# Shaping a nanobody interface against a head-tail adaptor protein

The starting design is a nanobody that sits across a loop of its target, a head-tail adaptor protein, using all three complementarity-determining regions (CDRs) and part of its framework. None of these binders was made or tested; all structures and binding effects are predictions.

Target sequence: MNLKPGDMNCRIAISYVQSGRGPLGEPLPEKQVESGKAWAKRELVSGRKVRTLDQQQVVETCLFTVYPGVLVDIDWKITTKNLVYTVRNIDRKTDRIIITGEADGRHDRAGD

Starting nanobody: EVQLLESGGGEVQPGGSLRLSCAASGSVTRNSVMSWYRQAPGKQREWVSTINYEGLATYAESVKGRFTISRDNAKNTLYLQMSSLRAEDTAVYYCARYDYPPGDPGKYTIYWGQGTLVTVKP

Folding the sequences together gives this model.
Amino acid sequence: MNLKPGDMNCRIAISYVQSGRGPLGEPLPEKQVESGKAWAKRELVSGRKVRTLDQQQVVETCLFTVYPGVLVDIDWKITTKNLVYTVRNIDRKTDRIIITGEADGRHDRAGD
Amino acid sequence: EVQLLESGGGEVQPGGSLRLSCAASGSVTRNSVMSWYRQAPGKQREWVSTINYEGLATYAESVKGRFTISRDNAKNTLYLQMSSLRAEDTAVYYCARYDYPPGDPGKYTIYWGQGTLVTVKP
């Protein structure tokens, strides 16, 4: 599988959620912190509705292939033009990183 | 032109510590990202850790809590502090630097070092 520059047409923002506690130990609101941006090859793996905890969510699973220096970790977020994905798996090769992302239904619906 | 020179490898007992260094020649770029990889005998090269210019780092699960990556941008040097070493950490450790110019998705450059051997004796 050869990674070509022309295949890298999806601009993504990569971020993680920062959690913290205030001076009295209280949980602070989470905030999303951008770690960087990258060009990716995006490939749709599946898209279907699923039920979790009695809620209906749209789940879209995509592969994002990026160059190997991209900073990413499990449970981080990938933002495209249309959807926000949670990183579920990372396959790190010497010449590429293959990221499995699932669409975050909480970001697709009111409930922030 | 960037050249990478690793140092600090050697033999150590289990539970011991080593600090690897990777000196880079050439210019420092704000888009550079640096990584450590390792290759044990008979295995494929595997990722260990990555750090960006600002110091944000990620680690392979197998080394979290034991290894710390850092960089000194003024000295153009990458470090890997290894603690609580185990026999499975025995490998040749490689430094890698990724330069990503802004605005062009196909124009990254990868530089590799020659490697430094870490042996954790049983």

Numbering runs sequentially along each chain and follows no antibody scheme. The binder's CDR3 residues Tyr98, Tyr100 and Tyr108 gather around target Tyr67, Pro68 and Gly69, while its Pro105 reaches target Trp39. Val33 in CDR1 also meets target Gly69, and CDR2 covers target Leu71 and its neighbours. In the framework, Trp47 rests against target Arg92 and Lys64 forms a salt bridge with target Asp73.

Each round mutates the parent, meaning the best binder so far, and is judged against it.

## Round 1

Q: Binder Val33 rests against target Gly69. What does Val33→Ile do?

A: The variant is predicted to bind worse, so the parent stays. No reliable pose emerges, but the extra methyl group may crowd a close approach to the target backbone.

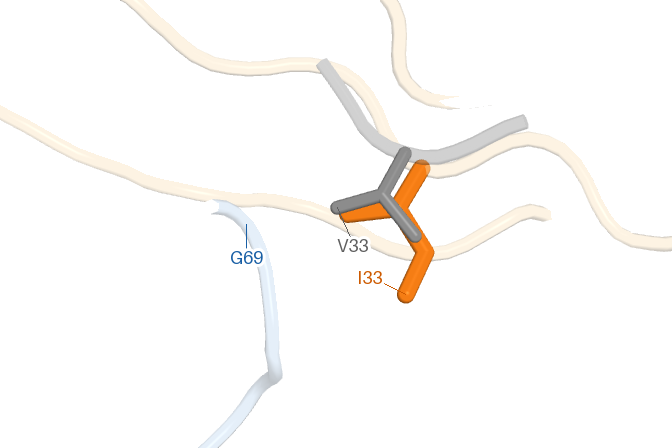
Val33→Ile near target Gly69, with the old side chain gray, the new one orange and target residues blue. In every panel, a dashed line is a polar contact in that particular model; the text goes by what most predictions agree on, which may be fewer bonds.

## Round 2

Q: Ile110 in CDR3 only grazes target Pro68. How does Ile110→Thr fare?

A: The modelled interface improves, and this becomes the parent. Thr110 has no lasting contact with the target, but binder Pro105 gains a backbone hydrogen bond to target Tyr67. The benefit may be indirect, with a smaller, more polar side chain letting CDR3 settle differently.

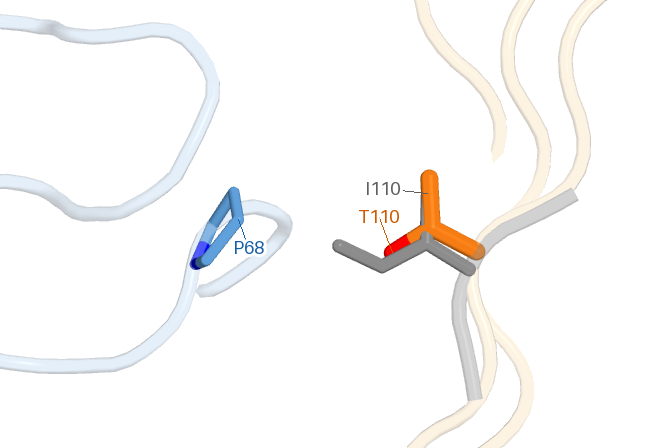
Ile110→Thr near target Pro68.

## Round 3

Q: Tyr98 in CDR3 lies against target Pro68 and Gly69. What follows from Tyr98→Gly?

A: A large predicted loss, and the mutation is dropped. The binder can no longer be placed with confidence. Glycine removes the ring and loosens the backbone, probably depriving the target loop of a flat surface to lean on.

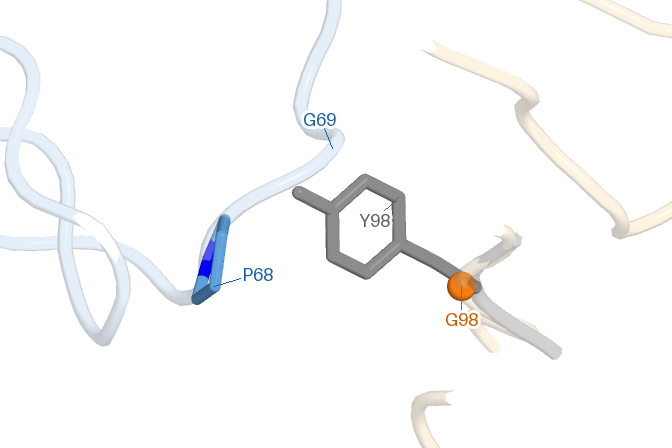
Tyr98→Gly laid onto the parent's pose, with target Pro68 and Gly69.

## Round 4

Q: Pro105 in CDR3 contacts target Met8 and Trp39 and has a backbone hydrogen bond to target Tyr67. What happens with Pro105→Asn?

A: It is expected to reduce affinity, so proline stays. Asn105 merely brushes target Trp39. A small polar amide is probably a poor partner for this largely nonpolar patch.

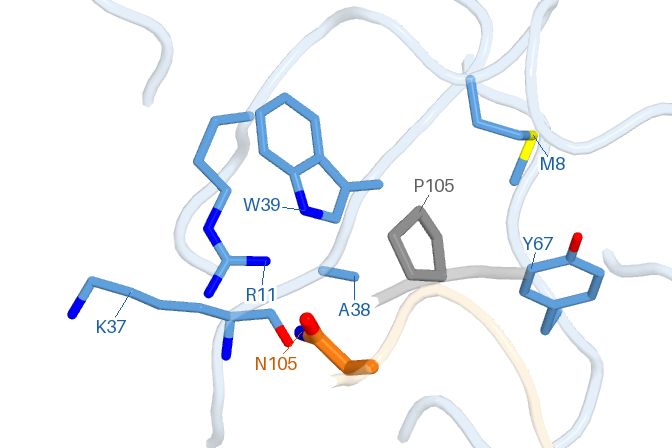
Pro105→Asn among target residues including Met8, Trp39 and Tyr67.

## Round 5

Q: Binder Tyr98 covers target Pro68 and Gly69. What does a larger aromatic do in Tyr98→Trp?

A: The variant is predicted to bind far worse and is set aside. It has no dependable pose. Aromatic character alone seems insufficient, perhaps because the double ring has the wrong shape for the space.

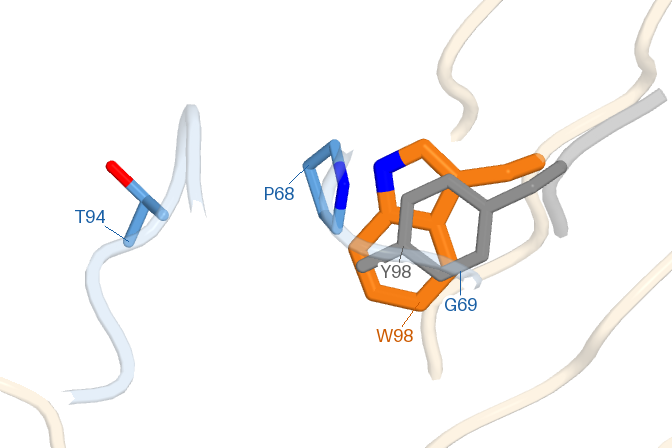
Tyr98→Trp with target Pro68, Gly69 and Thr94.

## Round 6

Q: In CDR3, Tyr98 meets target Pro68 and Gly69, Gly103 skims target Trp39, and Tyr108 contacts target Tyr67 and Pro68. How does Tyr98→Ile/Gly103→Ser/Tyr108→Thr compare?

A: The modelled interface deteriorates sharply, leaving the parent in place. The binding position is uncertain. Losing two rings beside target Pro68 is a plausible cause, though the three effects cannot be separated.

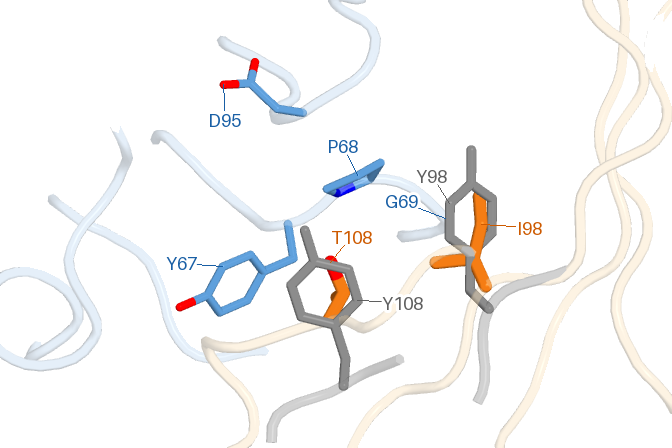
Tyr98→Ile/Tyr108→Thr laid onto the parent's pose, with target Tyr67, Pro68, Gly69 and Asp95.

## Round 7

Q: The ring of binder Tyr98 sits on target Pro68 and Gly69. What comes of Tyr98→Val?

A: It is predicted to impair binding and is not kept. The nanobody adopts a different pose, with Val98 against target Pro23 and Leu24. A short, branched side chain apparently cannot maintain the original arrangement.

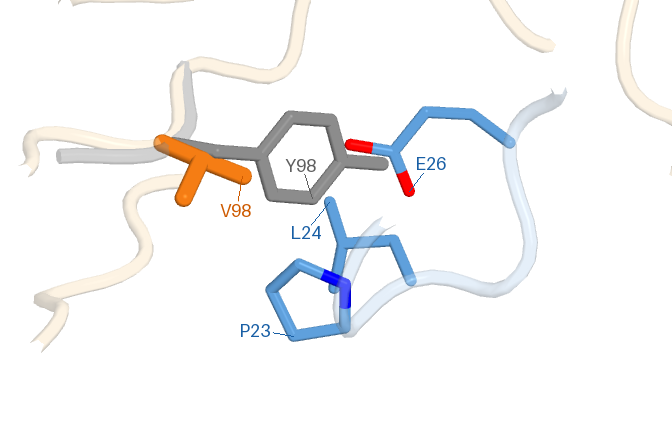
Tyr98→Val with target Pro23, Leu24 and Glu26, the parent laid onto the new pose.

## Round 8

Q: In CDR2, Ile51 lightly touches target Leu71, and Thr58 contacts target Leu71, Asp73 and Trp76. Binder Tyr108 meets target Tyr67 and Pro68. What does Ile51→Tyr/Thr58→Met/Tyr108→Met do?

A: The combination is expected to reduce affinity greatly and is discarded. No trustworthy pose remains. Added bulk in CDR2 may disturb the fit, but no single mutation can be blamed.

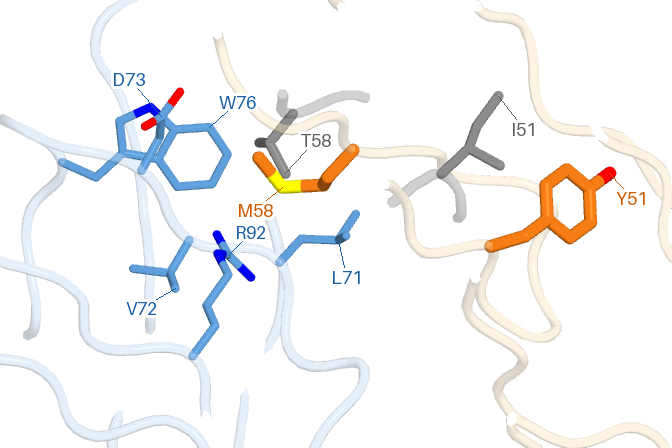
Ile51→Tyr/Thr58→Met near target Leu71, Asp73 and Trp76.

## Round 9

Q: Binder Thr58 touches target Leu71, Asp73 and Trp76, while binder Tyr98 and Tyr108 share target Pro68. How does Thr58→Gln/Tyr98→Trp/Tyr108→Ala fare?

A: The predicted loss is large, and the parent stands. The pose is unresolved. Tyr98→Trp alone causes a large predicted loss in round 5, so this says little about the other two mutations.

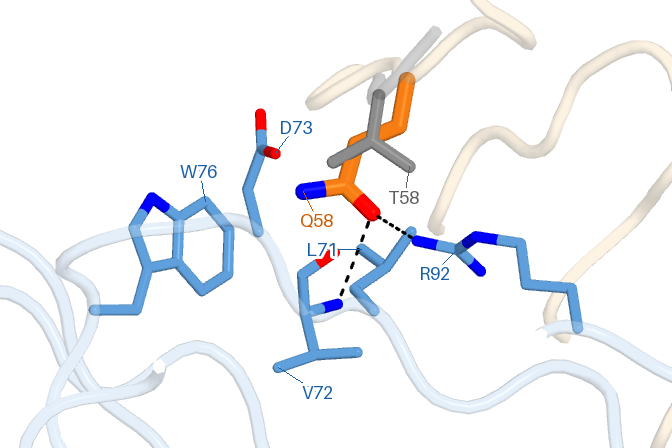
Thr58→Gln near target Leu71, Asp73 and Trp76.

## Round 10

Q: Binder Thr58 sits among target Leu71, Asp73 and Trp76. What is the effect of Thr58→Trp alone?

A: It is predicted to impair binding severely, so threonine stays. The variant finds no convincing placement. The space among these target residues probably suits a compact side chain and cannot take an indole ring.

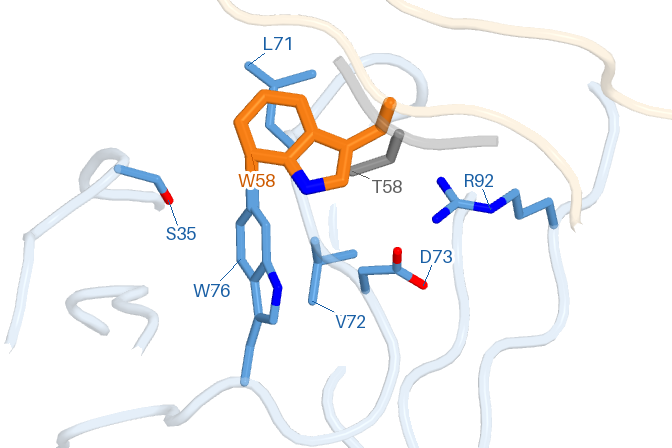
Thr58→Trp with target residues including Leu71, Asp73, Trp76 and Arg92.

## Round 11

Q: Binder Ile51 grazes target Leu71, and binder Tyr98 and Tyr108 together span target Tyr67 to Gly69. What follows from Ile51→Val/Tyr98→Phe/Tyr108→Asp?

A: This design is predicted to bind much worse and is dropped. Its contacts cannot be read reliably. Phenylalanine keeps the ring at position 98, but with two other mutations present, one adding a charge, the value of the missing hydroxyl remains unknown.

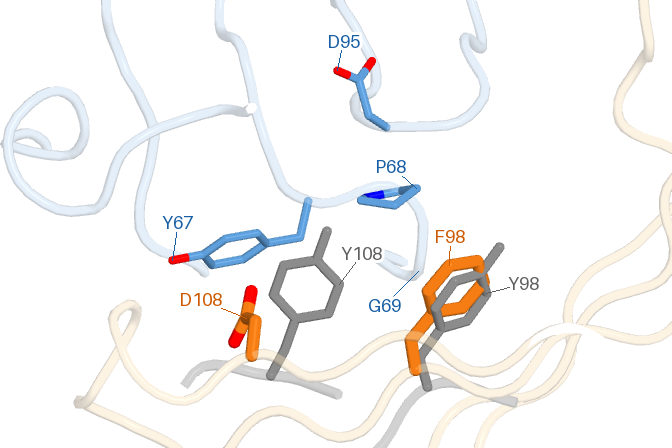
Tyr98→Phe/Tyr108→Asp with target Tyr67, Pro68, Gly69 and Asp95.

## Round 12

Q: Binder Val33 contacts target Gly69, binder Asn52 brushes target Leu71, and binder Tyr98 covers target Pro68 and Gly69. What happens with Val33→Leu/Asn52→Tyr/Tyr98→Arg?

A: The modelled interface deteriorates greatly, and the parent is retained. No clear pose emerges. Extra bulk and a flexible, charged replacement for the ring could each contribute.

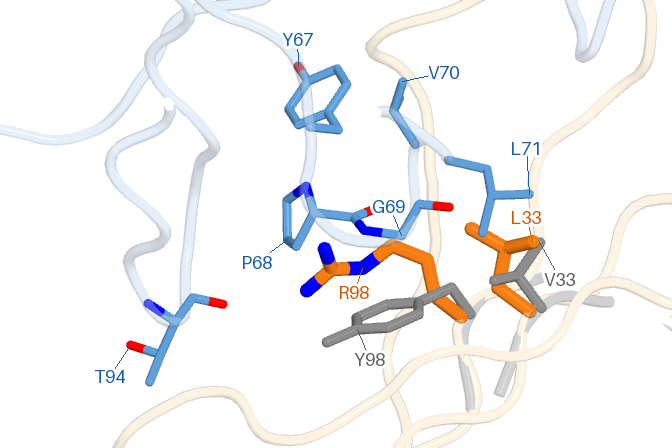
Val33→Leu/Tyr98→Arg laid onto the parent's pose, with target Tyr67 through Leu71 and Thr94.

## Round 13

Q: Leu56 in CDR2 nestles against target Tyr16, Ser35 and Leu71. How does Leu56→Arg compare?

A: A predicted loss, so leucine stays. Arg56 still reaches target Tyr16 and Leu71 but loses Ser35. Its hydrocarbon stem may partly replace leucine, while its charged tip probably suits this mostly hydrophobic surface less well.

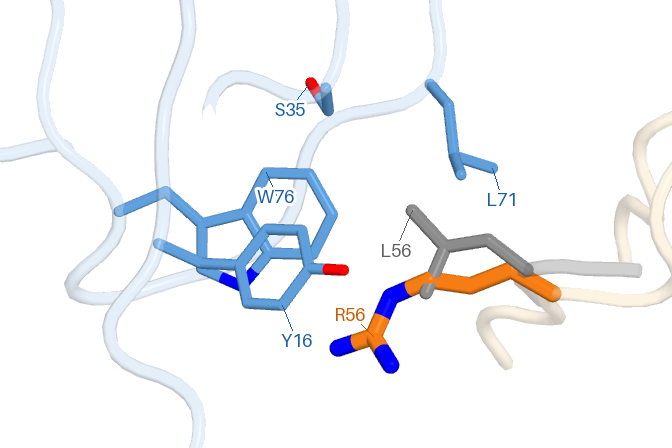
Leu56→Arg with target Tyr16, Ser35, Leu71 and Trp76.

## Round 14

Q: Tyr108 in CDR3 leans on target Tyr67 and Pro68. What does Tyr108→Pro do?

A: It is expected to enhance affinity, and the variant becomes the parent. Pro108 keeps contact with target Tyr67 and binder Lys107 now joins it there, although binder Pro105 loses its backbone hydrogen bond to that residue. Proline restricts the backbone and may hold CDR3 in a shape that outweighs the lost contacts.

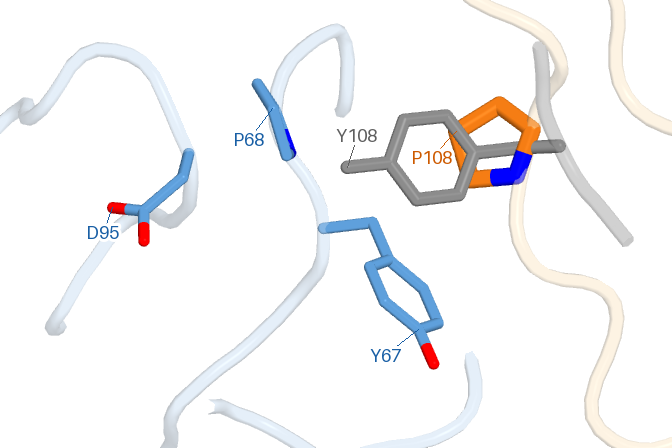
Tyr108→Pro with target Tyr67, Pro68 and Asp95.

## Round 15

Q: In this parent, binder Tyr98 still contacts target Pro68 and Gly69. What comes of Tyr98→Met?

A: The variant is predicted to bind far worse and is not kept. It takes a different pose, with Met98 against target Leu28. A flexible hydrophobic chain seems unable to stand in for the flat ring.

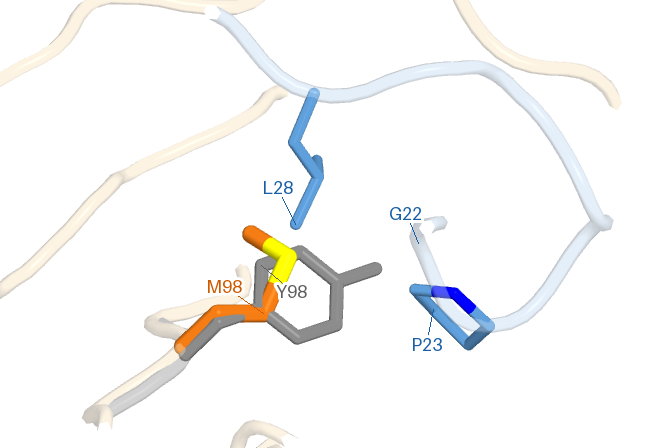
Tyr98→Met with target Gly22, Pro23 and Leu28, the parent laid onto the new pose.

## Round 16

Q: Binder Tyr98 rests on target Pro68 and Gly69. How does Tyr98→Trp fare now that the binder carries Pro108?

A: Again the predicted loss is large, and tyrosine stays. The pose shifts, Trp98 makes no persistent contact, and binder Pro105 parts from target Trp39. A poor fit at position 98 may therefore disturb the rest of CDR3.

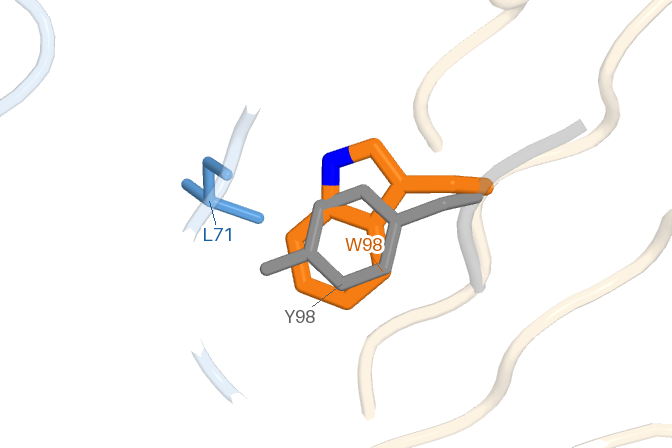
Tyr98→Trp with target Leu71, the parent laid onto the new pose.

## Round 17

Q: Binder Tyr98 lies over target Pro68 and Gly69. What is the effect of Tyr98→Ser, which also offers a hydroxyl?

A: It is expected to reduce affinity sharply, so the parent stands. The binder has no well-defined placement. A hydroxyl on so short a side chain probably replaces neither tyrosine's reach nor its surface.

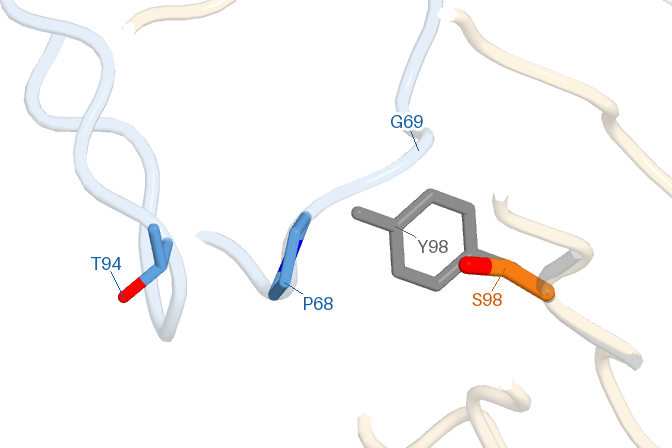
Tyr98→Ser laid onto the parent's pose, with target Pro68, Gly69 and Thr94.

## Round 18

Q: Binder Thr50 contacts target Leu71, binder Thr58 meets target Asp73 and Trp76, and binder Pro105 rests on target Trp39. What follows from Thr50→Ser/Thr58→Val/Pro105→Trp?

A: The modelled interface improves, and all three mutations are kept. Ser50 only grazes target Leu71, while Val58 contacts it along with Asp73 and Trp76. Trp105 lies against target Gly36, Ala38 and Val70 and forms a backbone-to-backbone hydrogen bond with target Lys37.

Elsewhere, binder Leu56 trades target Ser35 for Trp76. Binder Val33 loses target Gly69, while binder Tyr100 gains contact with that glycine and a hydrogen bond to its backbone. Valine offers threonine's shape without the hydroxyl, and tryptophan can bridge a target strand and the nearby loop. Both may help, but no mutation is isolated here.

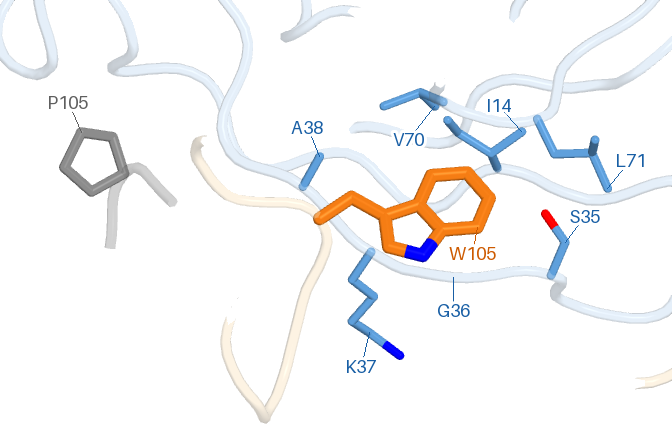
Pro105→Trp with target residues including Gly36, Lys37, Ala38 and Val70, the parent laid onto the new pose.

## The final design

The round 18 variant is the best overall and is predicted to bind far better than the start. It carries Thr50→Ser/Thr58→Val/Pro105→Trp/Tyr108→Pro/Ile110→Thr, and its interface is modelled with confidence.

Final nanobody: EVQLLESGGGEVQPGGSLRLSCAASGSVTRNSVMSWYRQAPGKQREWVSSINYEGLAVYAESVKGRFTISRDNAKNTLYLQMSSLRAEDTAVYYCARYDYPPGDWGKPTTYWGQGTLVTVKP

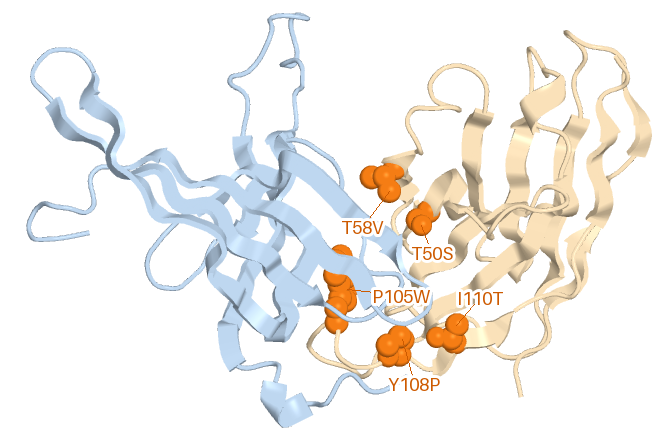
The final complex, with the target pale blue, the binder pale orange and side chains that differ from the start as orange spheres.

## What this target wants from a binder

The predictions favor close coverage of the target loop from Tyr67 to Asp73. At binder position 98 they favor tyrosine, set against target Pro68 and Gly69: glycine, serine, valine, methionine and tryptophan each bring a predicted loss on their own. Beside it, binder Tyr100 hydrogen-bonds to the backbone of target Pro68, Gly69 and Val70.

Around target Leu71 and Trp76, the favored design uses modestly sized hydrophobic side chains, Leu56 and Val58. In CDR3, the predictions favor proline at 108 and the small, polar threonine at 110. A broad nonpolar ring fits at 105, although Trp105, Val58 and Ser50 are supported only as a set. The final model also has salt bridges from binder Lys64 to target Asp73 and from binder Asp104 to target Arg11, with binder Trp47 against target Arg92; no round probes these.

The predictions argue against replacing binder Tyr98, enlarging Val33 to isoleucine, or placing tryptophan at 58, arginine at 56 or asparagine at 105.